The target was 5-formyltetrahydrofolate cyclo-ligase from Bacillaceae.

Target sequence: MVTKRDIRDEVSGKLESMSDEEWRGWSKEIAKHLISSSLWKRAEVLALTISRGKEVDTYFLIETAWKQGKKVVVPRTNFKNREMAFYELTSFDQLEDGPYNLKEPNLRRCSAIDPKKIELVIVPGLAFDKNGSRLGFGGGFYDRFLPQTKAQRIALAFPCQIVPLVPTEPHDCLIDHIINPDGFLS

Starting nanobody, numbered sequentially along the chain: EVQLVESGGGVVQPGRSLRLSCAASGFAISKRDMHWVRQAPGKGLEWIGNIKVDGSTDYNPSLKSLVTISRDDSTNTLYLQMNSLRAEDTAIYYCARFYARLLPFLEDLRNNGSWGKGTLVTVSS

Folding the sequences together gives this model.
């Protein structure tokens, strides 16, 4: 039986070994598909992560959203209680270095947003399957957050992050749409 | 089978330097992000730093000036150079293979990565 640990180890290795050229090219294709979608065009309030390492690049998406007059909100986490809240970001200069090399909104410069106002959320994860199951990073942050909003849940995934089956737990939230370099999977 | 074996620990006097080694088998360390983590007596796990596939390194800010991580791809060996050792550097030192995004969950990482059994460093005057 394939476990969450097996999937994490296999997918992590593939992400870590991805060349910068592949990372950049695939991130660009994923962004193109998302930005041209009706989901993106209709949304006025977007929740995105600040990408790092070999995650799908979100910096271009954030800049595009701002250029289009959309409100961008980004997470700040409390790892002790495993909660997070989202804050409006209007410039990357509002980010500060958080724990564990995270970029987080500076609370003195950013305002929290009511989760109910979020219309589209980019949900991070290590791996996804075609049923919308998501293997996260182990904290359950998005599984606790997503029920607070009615936003469309979108995952951005490189090819290696799509797996045949993600083992699920009772409280795991499903993803509505998955986008890879070739387009929408569902 | 993935195996990580640390060596080079022992008793050292304060102010001295020590280099730890981690022999890896079952995978190429040049293709994975590799980490050093330590656990002092009675304390939780503390991340020291990593070396990434592209050869770049990140360090715990509190240790950055005292440690250097390197690897030798031809011998599949990870190194930790520690300088100006202090009594508080007494710990079991582990090498580990895990995805860096999981660092916030360091205490859970023994279930989500490959770890050696550790090597003890005792800094005593």
């Amino acid at each position: 039986m394939v476990t969450k640990r097996d999937i994490r180890d296999e997918v992590s290795g593939k992400l870590e070994s991805m060349s910068d050229e592949e990372w950049r090219g695939w991130s660009k294709e994923i962004a193109k598909h998302l930005i041209s979608s009706s989901l993106w065009k209709r949304a006025e309030v977007l929740a995105l992560t600040i990408s790092r390492g070999k995650e799908v690049d979100t910096y271009f998406l954030i800049e595009t959203a701002w250029k289009q007059g959309k409100k961008v909100v980004v997470p700040r986490t409390n790892f002790k209680n495993r909660e997070m809240a989202f804050y409006e970001l209007t410039s990357f200069d509002q980010l500060e270095d958080g724990p564990y090399n995270l970029k987080e909104p500076n609370l003195r410069r950013c305002s929290a947003i009511d989760p109910k106002k979020i219309e589209l959320v980019i949900v991070p994860g290590l791996a996804f399957d075609k049923n919308g199951s998501r293997l996260g990073f182990g904290g359950g942050f998005y599984d606790r957050f997503l029920p607070q909003t009615k936003a469309q849940r979108i995952a951005l995934a490189f090819p290696c992050q799509i797996v045949p089956l993600v083992p699920t737990e009772p409280h795991d939230c499903l993803i509505d749409h998955i986008i890879n370099p070739d387009g929408f999977l569902s | 089978e993935v195996q990580l074996v640390e060596s080079g620990g022992g008793v050292v006097q304060p102010g001295r330097s020590l280099r730890l080694s981690c022999a890896a088998s079952g995978f190429a360390i040049s293709k994975r992000d590799m980490h050093w983590v330590r656990q002092a007596p009675g304390k939780g796990l503390e991340w020291i730093g990593n070396i990434k596939v592209d050869g770049s390194t990140d360090y715990n800010p509190s240790l950055k000036s005292l440690v250097t991580i390197s690897r030798d791809d031809s011998t599949n060996t990870l190194y930790l150079q520690m300088n100006s050792l202090r009594a508080e550097d007494t710990a079991i030192y582990y090498c580990a293979r895990f995805y860096a995004r999981l660092l916030p969950f360091l205490e859970d990482l023994r279930n989500n990565g490959s770890w050696g059994k550790g090597t003890l460093v005792t800094v005593s005057s």

All structures and binding effects described here were computed, and it would take experiments to confirm them.

## Trial 1: R101S and L102M

Two changes fell in the binder's CDR3 loop, R101S and L102M. Both original residues touched target F137, and R101 formed a salt bridge with target E55 while pressing against the positively charged R52.

Predicted affinity increased sharply, making this the reference. S101 hydrogen-bonded to E55, and M102 reached target R8 as well as F137. Relief of charge repulsion probably helped, though methionine's added reach may have contributed too.

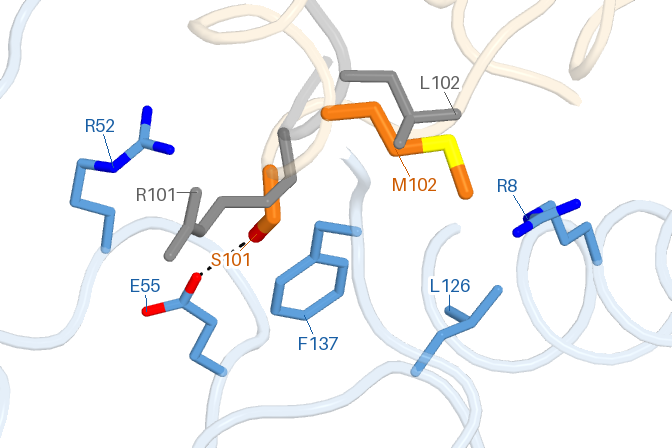
R101S and L102M near target R8, R52, E55 and F137, with old side chains gray, new ones orange and target residues blue. Here and below, any dashes link polar atoms that lie close in one sampled model; the text counts only contacts that most of the models share.

## Trial 2: D33L and D108E

D33L replaced a CDR1 aspartate lying against the target's similarly charged E16. D108E lengthened a CDR3 residue that paired with target R82 and hydrogen-bonded to the G139 backbone.

The variant came out behind in the prediction. It kept those bonds and removed the like-charge pairing, but binder R32 stopped packing against E16. The contacts did not clearly explain the decline.

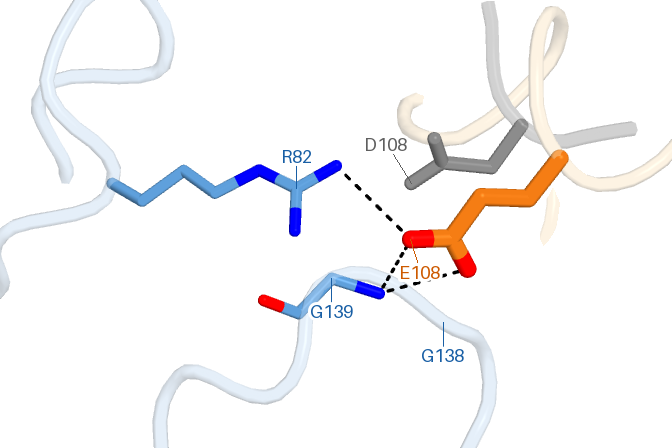
D108E beside target R82, G138 and G139.

## Trial 3: L106Y and E107Y

L106Y and E107Y put tyrosines at two lightly engaged CDR3 positions. L106 grazed target Y100, and E107 had no consistent partner.

Predicted affinity decreased. Y107 hydrogen-bonded to target R82 and lay against G138 and G139, but binder P104 and F105 both lost target F79. The new contacts may have cost more valuable existing ones.

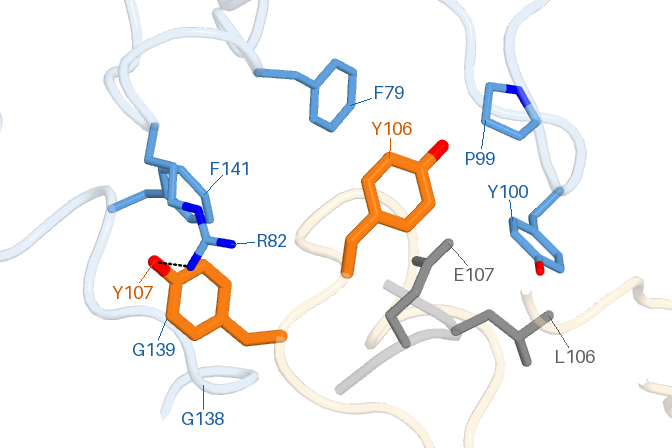
L106Y and E107Y near target F79, R82 and Y100, with the old binder overlaid on the new pose.

## Trial 4: F105V and G113P

F105V removed a CDR3 ring nestled among target F79, F137, G138, G139 and F141. G113P replaced a glycine whose backbone hydrogen-bonded to target R5.

This pair fell far behind in the prediction, with no reliable binding pose. Valine may have been too small for the aromatic patch, or proline may have distorted the loop.

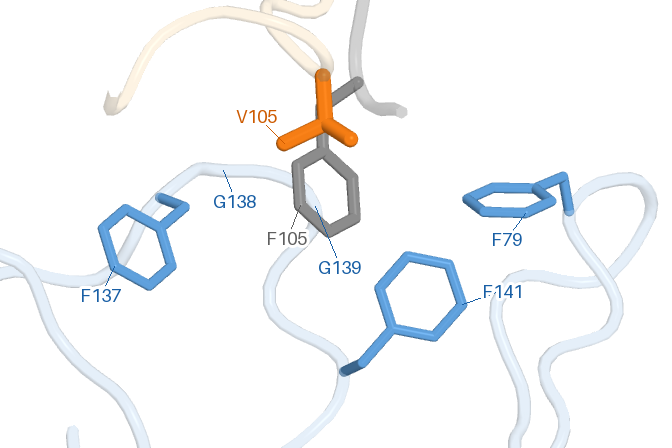
F105V overlaid on the earlier pose, near target F79, F137 and F141.

## Trial 5: V53R, P104V and G113A

V53R altered a CDR2 contact with target E16. P104V replaced a proline resting on target F79, Y100 and L102, while G113A added a methyl group to the glycine bonded to target R5.

Predicted affinity dropped steeply, and the binder could not be placed with confidence. Losing proline's rigidity was one plausible cause, but any of the three changes could have contributed.

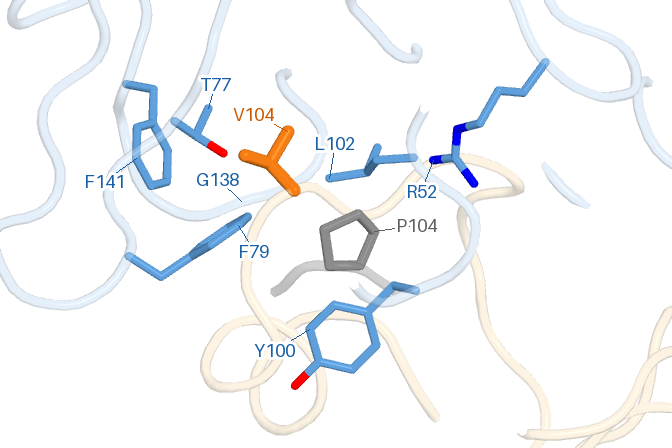
P104V overlaid on the earlier pose, near target F79, Y100 and L102.

## Trial 6: S101W and M102W

S101W and M102W introduced adjacent tryptophans. The serine had bonded to target E55, the methionine had touched R8, and both had met F137.

The prediction put this design behind the reference. The tryptophans kept those partners and added target R52 and G138, but packing was lost between binder R32 and target E16, and between binder F105 and target G139. Their bulk may have unsettled the surrounding fit.

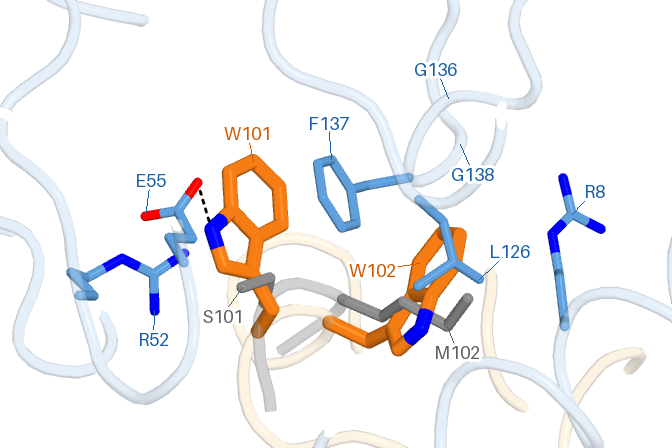
S101W and M102W among target R8, R52, E55 and F137.

## Trial 7: V53H and Y99P

V53H changed the valine touching target E16. Y99P removed a CDR3 ring that spanned target S12, L15, E16, L126 and F137.

A large decrease in predicted affinity followed, leaving no trustworthy pose to inspect. Proline probably could not cover the ring's broad footprint, although the histidine's role remained unknown.

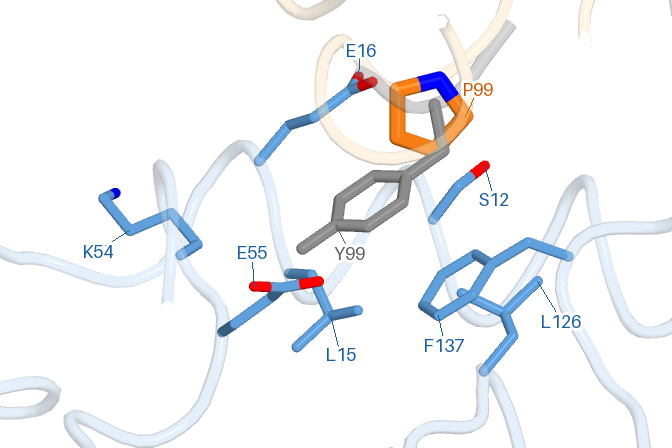
Y99P near target S12, L15, E16, L126 and F137.

## Trial 8: S101G and G113E

S101G removed the side chain bonded to target E55. G113E placed an acid where the binder's backbone had bonded to target R5.

The design came out ahead in the prediction and became the reference. G101 made a backbone hydrogen bond to target R52, while binder Y99 gained one to E16 and also touched K54. These gains may have outweighed E113's proximity to the negatively charged target D9.

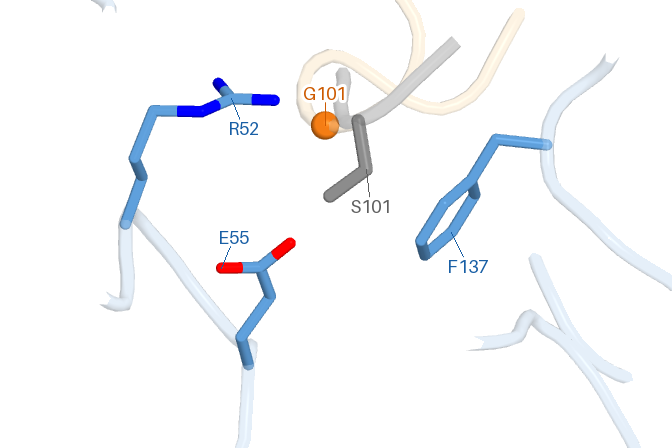
S101G beside target R52, E55 and F137.

## Trial 9: Y99F, M102L and E113G

Y99F removed the hydroxyl from the ring lying against target S12, L15, E16, K54 and F137. M102L and E113G restored starting residues, replacing a methionine on target L126 and F137 and the glutamate near D9.

Together they lowered predicted affinity. F99 gained L126 but lost K54 and the backbone bond to E16. Binder L102 kept only F137, and G113 just brushed target R5. Leucine's shorter reach may have been part of the cost.

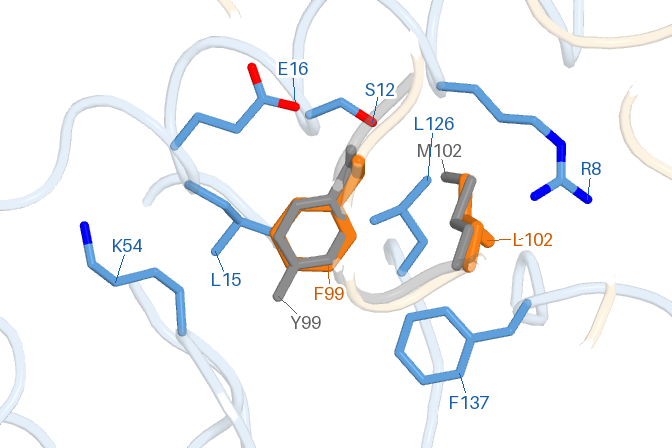
Y99F and M102L near target L15, E16, L126 and F137.

## Trial 10: Y99D and A100I

Y99D swapped that same broadly packed ring for a small acid. A100I enlarged a binder alanine that only skimmed target E16 and R52.

The variant trailed far behind in the prediction and had no dependable pose. Aspartate may have been repelled by E16 and poorly suited to the hydrophobic residues nearby, while isoleucine could have crowded the loop.

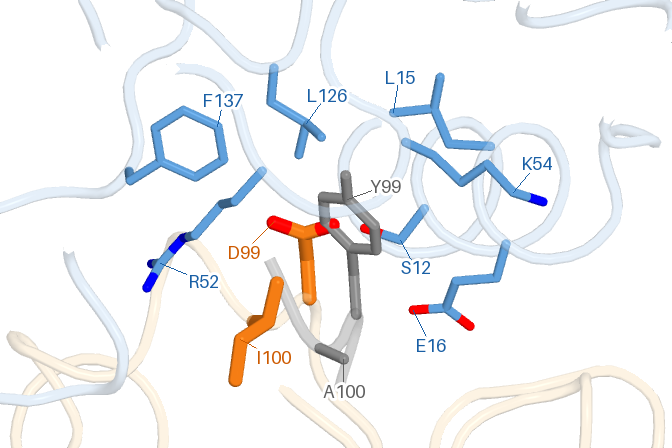
Y99D and A100I near target L15, E16, R52 and F137.

## Trial 11: F105I and D108S

F105I replaced the ring touching target F79, F137 and F141. D108S removed the acid bonded to target R82 and G139.

Predicted affinity declined. I105 touched F137 and G138 but missed F79 and F141, and S108 scarcely reached R82. Reduced aromatic packing and lost polar bonds were both plausible causes.

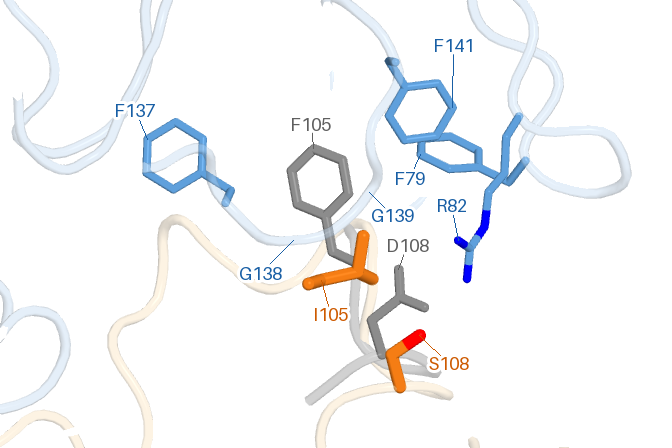
F105I and D108S near target F79, R82, F137 and F141.

## Trial 12: D33Y and L103V

D33Y put a ring in place of the acid beside target E16, and L103V shortened a CDR3 leucine resting on target Y100.

The reference stayed ahead in the prediction. Y33 kept the E16 contacts, while V103 made a backbone bond to Y100 and touched target F137. However, binder Y99 lost its E16 bond and K54 contact, suggesting a less favorable seating of the loop.

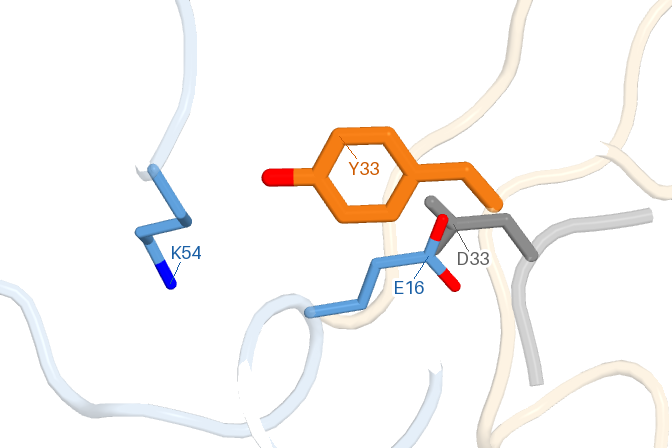
D33Y beside target E16 and K54.

## Trial 13: Y99F, G101S and D108E

Y99F trimmed the ring against target S12, L15 and E16. G101S replaced the glycine bonded to target R52, and D108E extended the acid linked to R82 and G139.

Predicted affinity increased, and this became the reference. F99 touched both target K54 and L126, S101 regained the E55 bond, and E108 traded the R82 salt bridge for packing on G138. Binder M102, P104 and F105 also picked up contacts, suggesting a closer overall fit. Y99F and D108E had each appeared in a losing variant, so their value may have depended on the accompanying changes.

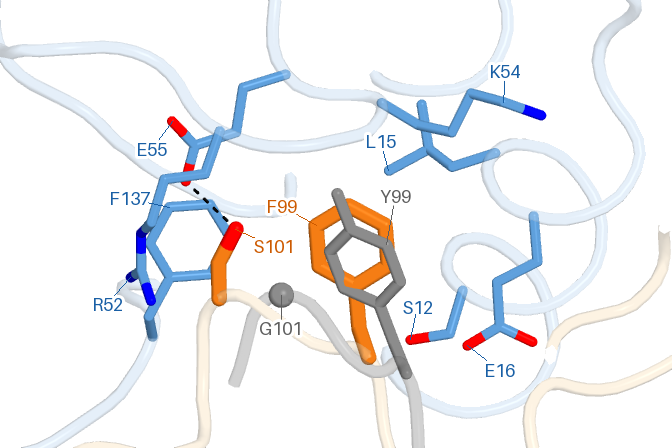
Y99F and G101S near target E16, K54, E55 and F137.

## Trial 14: R32Y and F99N

R32Y removed a CDR1 arginine that touched target G13 and formed a salt bridge with E16. F99N replaced the ring against target L15, L126 and F137 with a small polar group.

Predicted affinity fell sharply, and no convincing pose emerged. The pair probably sacrificed both charge pairing and hydrophobic packing along the same target helix.

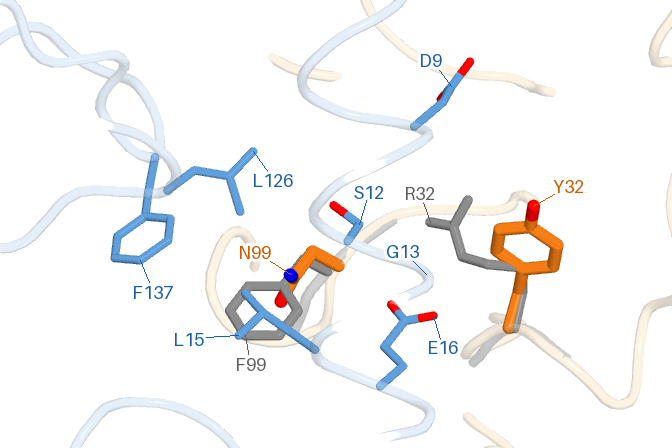
R32Y and F99N overlaid on the earlier pose, near target G13, L15, E16 and F137.

## Trial 15: M102Y and F105N

M102Y replaced the methionine touching target R8, L126 and F137. F105N put an amide where the ring had contacted target F79, F137, G138, G139 and F141.

This design came out behind in the prediction. Y102 reached target T49, P124 and Y142, but N105 retained only F79, and binder S101 lost its E55 bond. The tyrosine's new contacts apparently did not offset those losses.

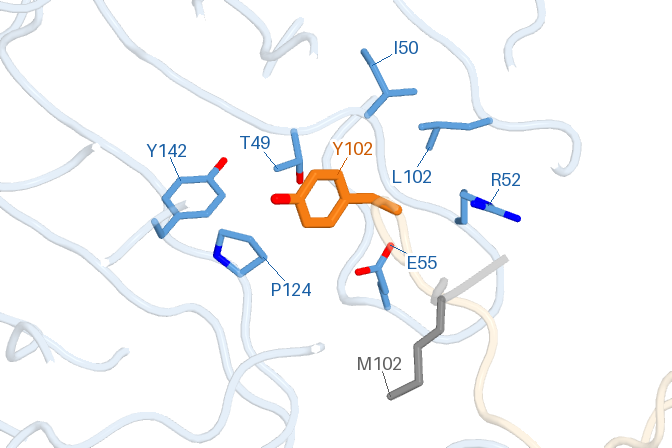
M102Y near target T49, E55, P124 and Y142, with the old binder overlaid on the new pose.

## What this target wants from a binder

The best design came from trial 13 and finished far ahead of the start in the prediction, with a confidently modelled interface. It carried Y99F, R101S, L102M, D108E and G113E.

Final sequence: EVQLVESGGGVVQPGRSLRLSCAASGFAISKRDMHWVRQAPGKGLEWIGNIKVDGSTDYNPSLKSLVTISRDDSTNTLYLQMNSLRAEDTAIYYCARFFASMLPFLEELRNNESWGKGTLVTVSS

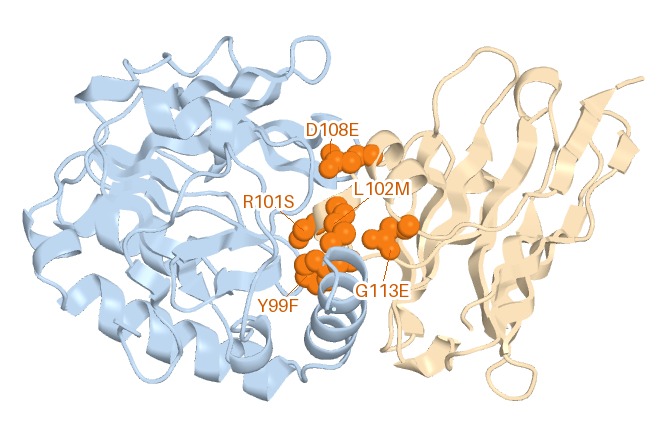
The final complex, with the target pale blue, the binder pale orange and side chains that differ from the start as orange spheres.

Because changes always came in groups, the preferences at single positions are inferences. The predictions favored aromatic rings at binder positions 99 and 105, the first against target L15, L126 and F137, the second among F79, F137 and F141. Between them, they favored a small, uncharged residue at 101 near target R52 and E55, a flexible methionine at 102, and L103 and P104 against target Y100.

Around this core, the best design paired binder R32, R97 and E113 with target E16, D9 and R8, respectively, and kept an acid at 108 bonded to target G139. It also retained binder D33, despite the like charge of E16.

The predictions argued against nonaromatic residues at 99 or 105, positive charge at 101, and bulky rings at 101 and 102 or at 106 and 107, where new contacts came at the expense of existing packing.